User: How can a nanobody grip a surface that mixes acidic side chains, exposed backbone and scattered greasy patches?

The target is a bacterial ester cyclase: MSKNKELVAKWFDSVWGANYNPEVIRELAADDIFFHYPMHGEFRGPEAVIAMLSDFRESFEDLNFWATGELIEEGNKVVATWDGGGTHTGKAFTESPFGGPLPANSGKVIRFTGTTIIEIENGKVKSEVGQEGAIDALLQMGLVQKTS

The starting nanobody is: QVQLVESGGGLVQAGGSLRLACIASGRTSNILLTAWFRQAPGKEREFVAAINGRNGKTYYGESVKGRFTISRDNAKNTVYLQMNRLKPEDTAVYFCAANVARPATSGDRGPSEFWGQGTQVTVSS

Co-folded model of the target and the binder:
Amino acid sequence: MSKNKELVAKWFDSVWGANYNPEVIRELAADDIFFHYPMHGEFRGPEAVIAMLSDFRESFEDLNFWATGELIEEGNKVVATWDGGGTHTGKAFTESPFGGPLPANSGKVIRFTGTTIIEIENGKVKSEVGQEGAIDALLQMGLVQKTS
Amino acid sequence: QVQLVESGGGLVQAGGSLRLACIASGRTSNILLTAWFRQAPGKEREFVAAINGRNGKTYYGESVKGRFTISRDNAKNTVYLQMNRLKPEDTAVYFCAANVARPATSGDRGPSEFWGQGTQVTVSS
């Protein structure tokens, strides 16, 4: 595995995996990291990223995502397709830009997929931009409904 | 891979008690959360209770708070649901589920959430 792929594997585990670790995030993130997911919004700098991740994980305390298939590298960019989710057993989930909050400990189970592009510069994560299949999560949480 | 087997269901009079067990086998050290859900005929599956596999924190659905207690025995890989002051509306099939940690680069699309077959609880009035 290349050095960039090894870095991204460690980063992804610390950010989205079962081994959430803000200290590794601070170590590996560029000071001006750009971080964006449609479901969560835009964040700049390591502390803004950690604040969002901590908030999300306080609602879904068993949150776990993993890369599916091989990481893809072109130049300084690494692409992951991923799968995962969690169970809403924690505090009310109010982060969604698409609707009202889930009351605390609703027990809703989410499982969804996505694709993320991570850019490495000078041995640091410069950006993380993802596109998640959020419709699945929203349906599972009861925040949207299928028409019929 | 984790396998879950429920036991302890049955028929009980209103006001009575039952204790369900969820016995896990396989790679049980990776369980992040074990939860109980229930489903009555014609109704959606309802969250009952959960226990965090790492820190032991517990969570309860509003309809069962104060009556049900979830606990675990790590030596036996078993999670218990103690159900007290049972009501006819508690009648349902009770399912145990486990959310299992996946390595960050596992490379497959296999399941991370495992379910037991369910055990029937019937509360007569």

Model: It must replace the water around polar groups with suitable partners while covering nonpolar ones. Here its CDR3 lies along the strand bearing target W66 and A67, while CDR1 and CDR2 meet the loop bearing target E61 and D62. All structures and outcomes here are computed predictions, not assay measurements.

Numbering is sequential along each chain, not by antibody convention. Each trial makes substitutions in the parent, the best nanobody so far.

User: What do R102V and P111D in CDR3 do?

Model: The modelled interface is essentially unchanged, so the parent stays. Valine keeps arginine's backbone hydrogen bond to target N64 and its contact with target W66, suggesting the charge is dispensable. Proline only grazes target R111, and aspartate finds no steady partner.

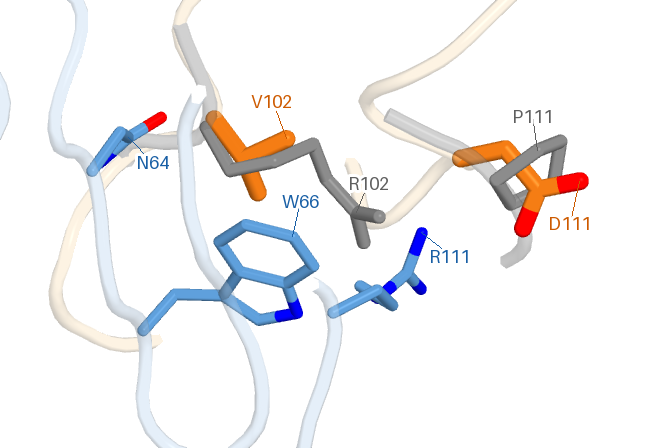
R102V and P111D near target N64, W66 and R111, with old side chains gray, new ones orange and target residues blue. These views use one predicted model apiece and draw its polar contacts as dashes; a bond that most other predictions lack is treated as absent in the text.

User: And R102M with neighbouring P103M?

Model: The modelled interface deteriorates sharply, leaving no reliable placement. Both original residues touch target W66, the proline only lightly. Since valine is tolerated at 102, losing proline's rigidity may be the problem, though this pair cannot establish that.

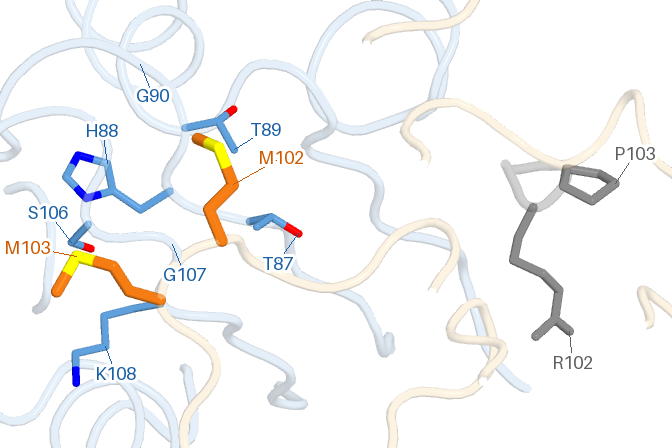
R102M and P103M laid onto the parent's pose, with target T87 to G90 and S106 to K108.

User: What about R54M in CDR2 with S106Q in CDR3?

Model: Again the modelled interface deteriorates greatly, and the pose becomes uncertain. Binder R54 hydrogen-bonds to the backbone of target A18, which methionine's side chain cannot do. Binder S106 only brushes target W66 and A67. Either change could be responsible.

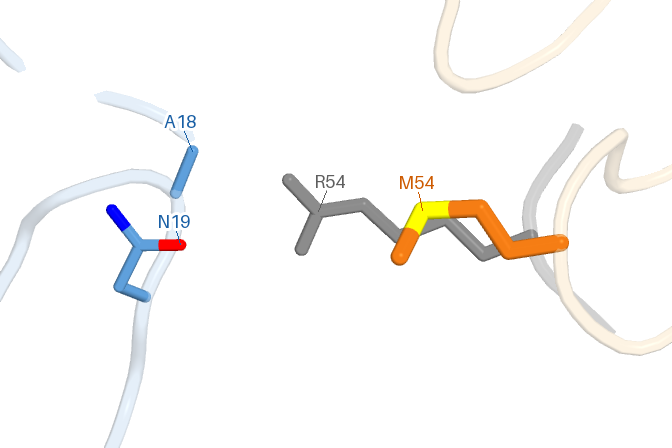
R54M laid onto the parent's pose, beside target A18 and N19.

User: R54G with V100I in CDR3?

Model: A large deterioration of the modelled interface follows, with no dependable pose. Glycine removes the side chain reaching target A18, while isoleucine enlarges a residue that scarcely meets target N64. Their effects cannot be separated.

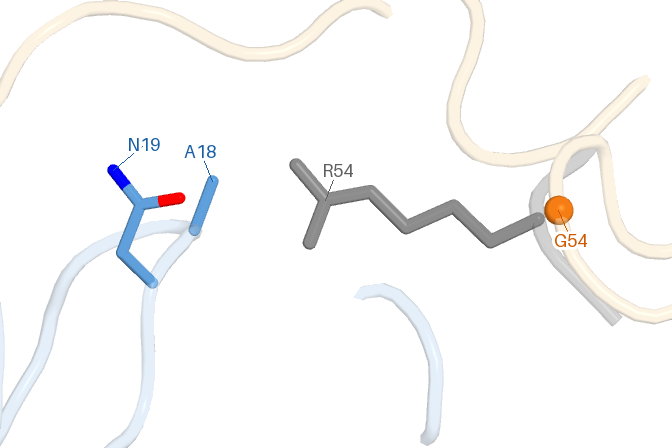
R54G beside target A18 and N19.

User: How do L32M in CDR1 and E113Y in CDR3 fare?

Model: The modelled interface improves, and both enter the parent. Methionine, like leucine, rests against target D62 and N64. Where glutamate only skims target V109, tyrosine lies against it and hydrogen-bonds to target T87. A ring with a polar tip plausibly suits that mixed patch, although methionine may contribute too.

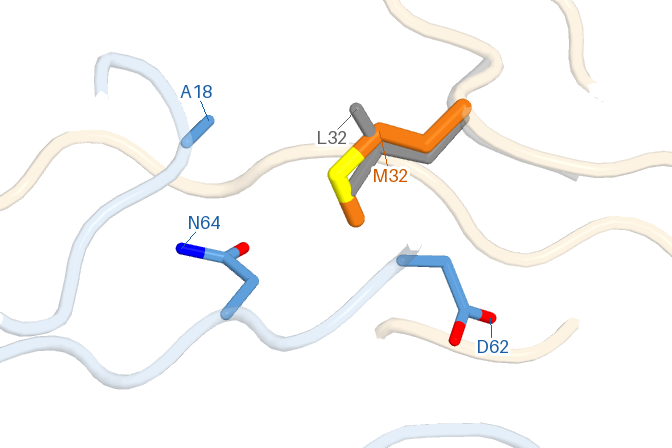
L32M beside target A18, D62 and N64.

User: What happens with R54L and V100H?

Model: They make the modelled interface deteriorate severely. In this parent, binder R54 only grazes target A18, and leucine has no steady contact. Histidine, like valine, hardly reaches target N64, and binder N99 loses its packing against target D62. These small shifts do not explain so large a decline.

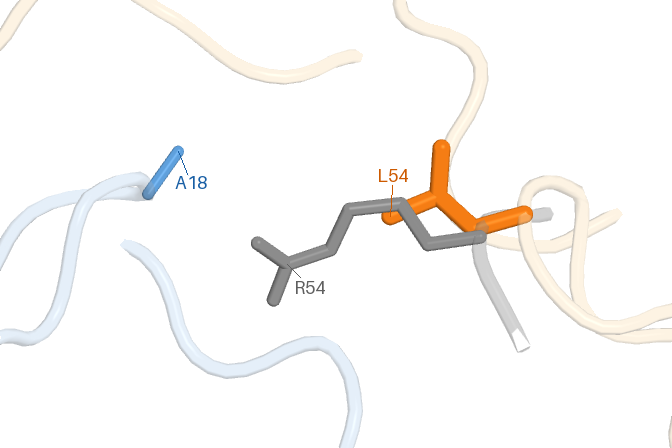
R54L beside target A18.

User: N52S in CDR2 with T105I in CDR3?

Model: This pair improves the modelled interface and is carried forward. Serine hydrogen-bonds to target E61, which asparagine only brushed. Isoleucine keeps threonine's contact with target A9 and adds target L71, a reasonable hydrophobic match.

Elsewhere, binder K57 and Y59 lose their bonds to target E61, while the backbone of binder Y60 gains one to target N105. Neither substitution can take sole credit.

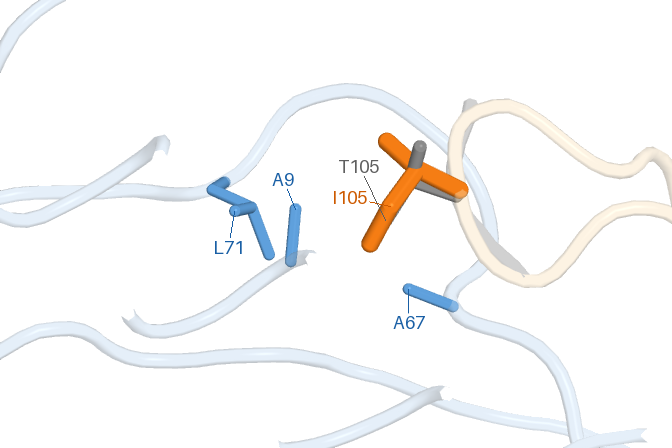
T105I among target A9, A67 and L71.

User: What comes of N99W and A101K in CDR3?

Model: The modelled interface deteriorates. Tryptophan spreads across target D62, N64, W66 and G84 to G86, but gives up asparagine's hydrogen bond to that aspartate. Lysine presses on target A18, which alanine only skims. Framework bonds to target N105 also vanish, so the added bulk may shift the nanobody.

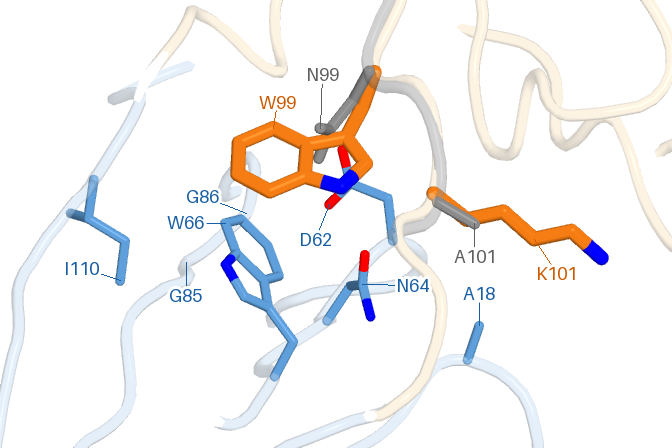
N99W and A101K with target A18, D62, N64, W66, G85, G86 and I110.

User: And R102K with R109K, both in CDR3?

Model: The modelled interface holds level, and the parent is retained. K102 reproduces arginine's contacts with target N64 and W66, and likewise sits near the positive target R111. K109 loses a backbone bond to that target arginine and just brushes target T68, at no evident net cost.

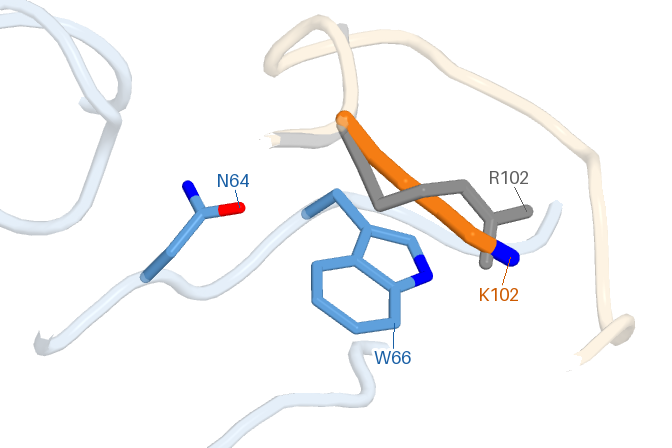
R102K beside target N64 and W66.

User: R54Y together with P103L?

Model: Here the modelled interface deteriorates. Tyrosine removes the like-charge pairing with target R57, but also the hydrogen bond to target A18 seen in this parent. Leucine, like proline, scarcely touches target W66. The lost bond or a looser CDR3 could be responsible.

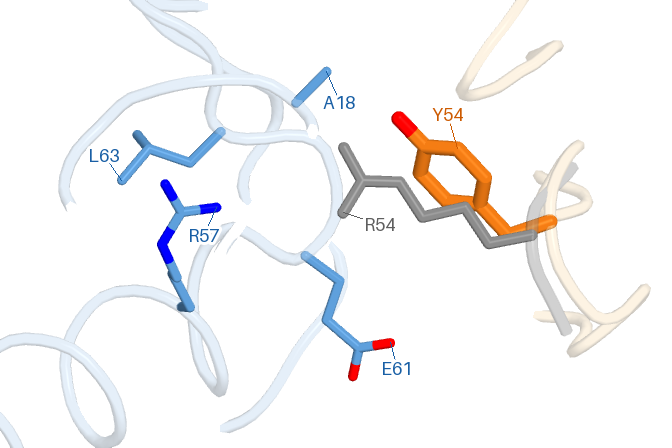
R54Y with target A18, R57, E61 and L63.

User: What about I105T and G107Y in CDR3?

Model: There is little change in the modelled interface, and neither is kept. Threonine relinquishes target A9 and L71. Tyrosine leans on target G69 but loses glycine's backbone bond to target A67, and nearby backbone bonds go too. The contacts do not explain why these losses cost so little.

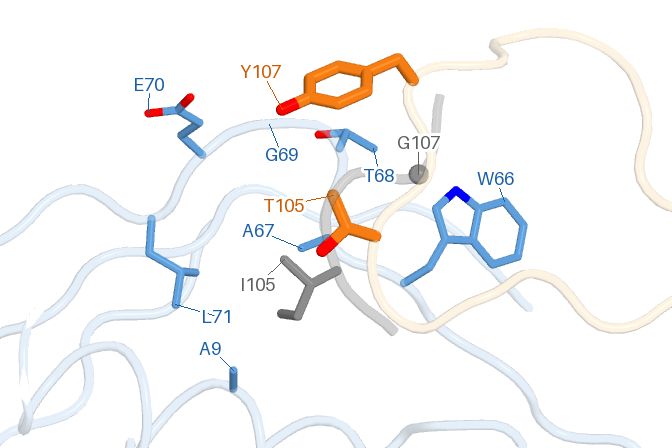
G107Y and I105T with target A9 and W66 to L71.

User: M32Y with R54F?

Model: Deterioration is the result for the modelled interface. Tyrosine keeps methionine's contacts, adds target A18 and hydrogen-bonds to the backbone of target E61 and L63. Phenylalanine, however, loses arginine's bond to target A18, and binder S52 lets go of target E61. Every trial replacing R54 has fared worse, which points to that position without isolating it.

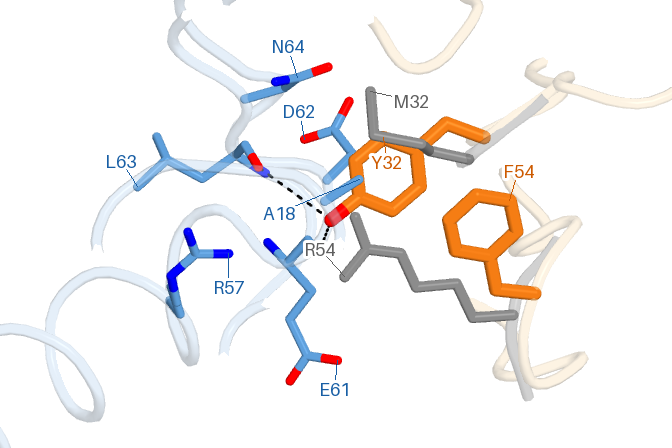
M32Y and R54F with target A18, R57 and E61 to N64.

User: How about Y59F in CDR2 and I105L?

Model: The modelled interface stays about the same, as does the parent. Phenylalanine covers target E61, T89 and G90 just as tyrosine does, so the hydroxyl seems optional. Leucine preserves the hydrophobic contact with target A9 and L71 and also reaches target M1.

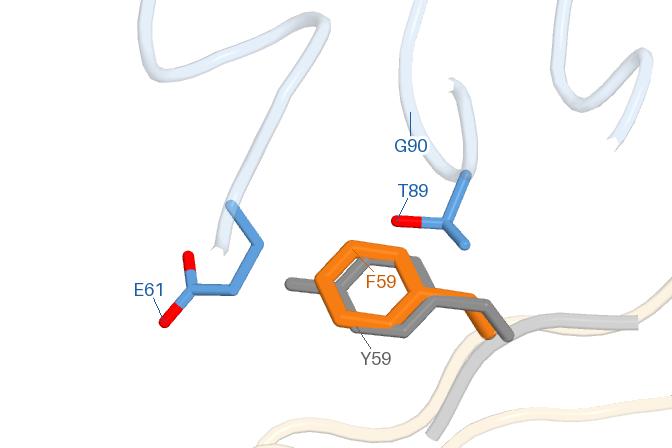
Y59F against target E61, T89 and G90.

User: S112T and Y113R in CDR3?

Model: They leave the modelled interface much as it was and are not adopted. Threonine, like serine, sits against target W66. Arginine retains tyrosine's contacts with target T87 and V109 and adds a salt bridge to target D62. The cost of stripping water from those charges may offset that gain.

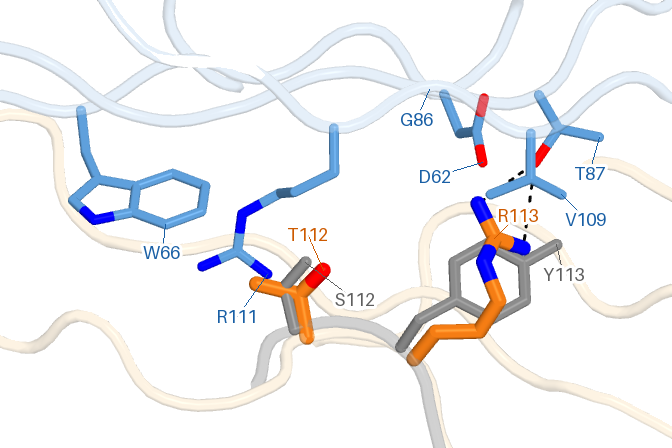
Y113R and S112T with target D62, W66, G86, T87, V109 and R111.

User: What do S106V and G107S do?

Model: The modelled interface neither improves nor deteriorates appreciably, so the parent stands. Valine keeps the backbone bond to target A67, adds one to target G69 and touches target W66. Serine loses glycine's bond to target A67, and binder D108 and R109 lose backbone bonds too. Gains and losses may cancel.

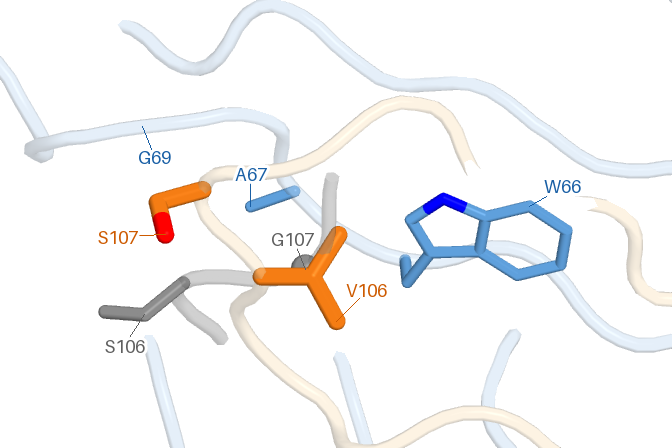
S106V and G107S along target W66, A67 and G69.

User: N99K with S112Y?

Model: With these, the modelled interface deteriorates. Lysine forms a salt bridge with asparagine's partner, target D62. Tyrosine extends beyond serine's contact with target W66 to bond with the backbone of target G86 and I110. Yet contacts with target N105 and A9 disappear, suggesting that larger side chains here disturb the wider fit.

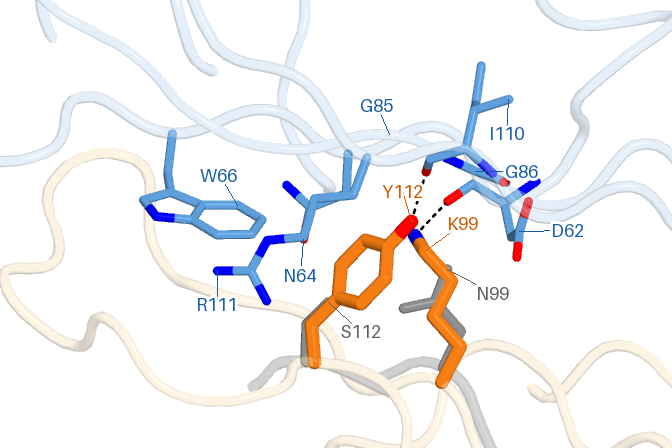
S112Y and N99K with target D62, N64, W66, G85, G86, I110 and R111.

User: And restoring two starting residues, S52N and Y113E?

Model: The modelled interface deteriorates. Asparagine loses serine's bond to target E61, while glutamate loses tyrosine's bond to target T87 and most of its contact with target V109. Binder M32 and I105 remain, so at least one of S52 and Y113 appears to matter.

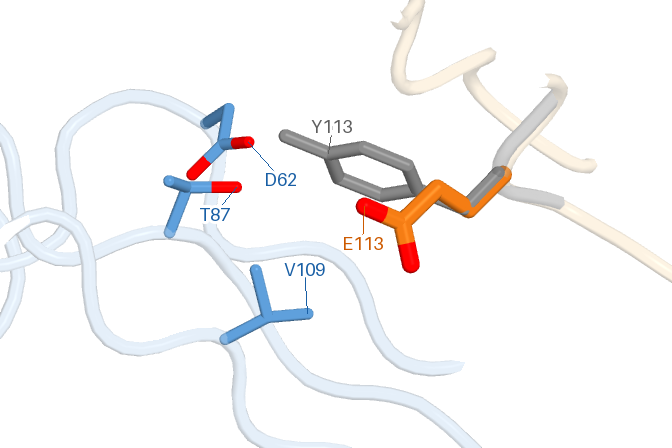
Y113E near target D62, T87 and V109.

User: What about N99D and Y113F?

Model: This combination makes the modelled interface deteriorate. Aspartate replaces a hydrogen bond to target D62 with a like-charge encounter. Phenylalanine still covers target V109 but has no hydroxyl for target T87. Both changes plausibly hurt.

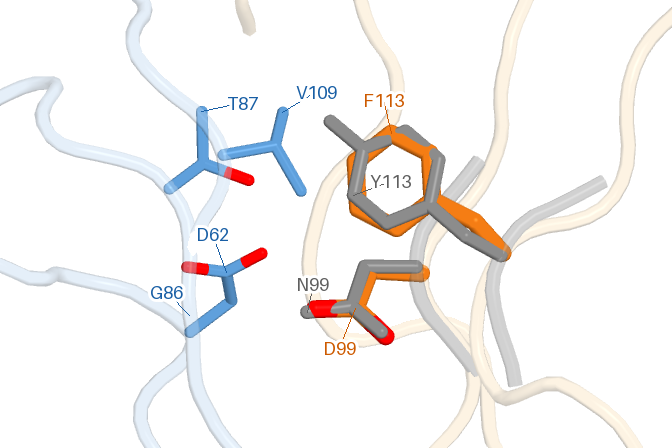
N99D and Y113F with target D62, G86, T87 and V109.

User: Which design is best overall?

Model: The parent carrying L32M, N52S, T105I and E113Y. Its modelled interface is confidently placed and greatly improved over the start.

Its sequence is: QVQLVESGGGLVQAGGSLRLACIASGRTSNIMLTAWFRQAPGKEREFVAAISGRNGKTYYGESVKGRFTISRDNAKNTVYLQMNRLKPEDTAVYFCAANVARPAISGDRGPSYFWGQGTQVTVSS

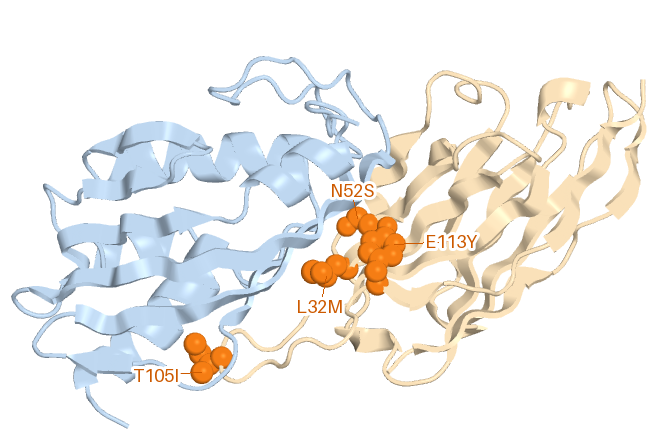
The final complex, target pale blue and binder pale orange, with side chains that differ from the start as orange spheres.

User: So what does this target want from a binder?

Model: The predictions favor a CDR3 whose backbone pairs with target N64, W66, A67 and R111, with some freedom in the side chains at binder 102, 106, 107 and 109. At the acidic loop, they favor small, neutral hydrogen-bond donors: binder S52 for target E61 and binder N99 for target D62.

Binder 113 seems to need a long side chain that covers target V109 and bonds to target T87, as tyrosine and arginine do. Isoleucine or leucine at binder 105 suits target A9 and L71, though it is not essential. Binder M32 and L33 cover target D62, while binder F47 and an aromatic ring at 59 cover target T89.

Since substitutions come in pairs, the cautions are inferences. The predictions favor keeping binder R54, P103 and V100, avoiding bulk or charge at binder 99, and avoiding glutamate at 113. They also disfavor adding contacts in one spot at the expense of the fit elsewhere.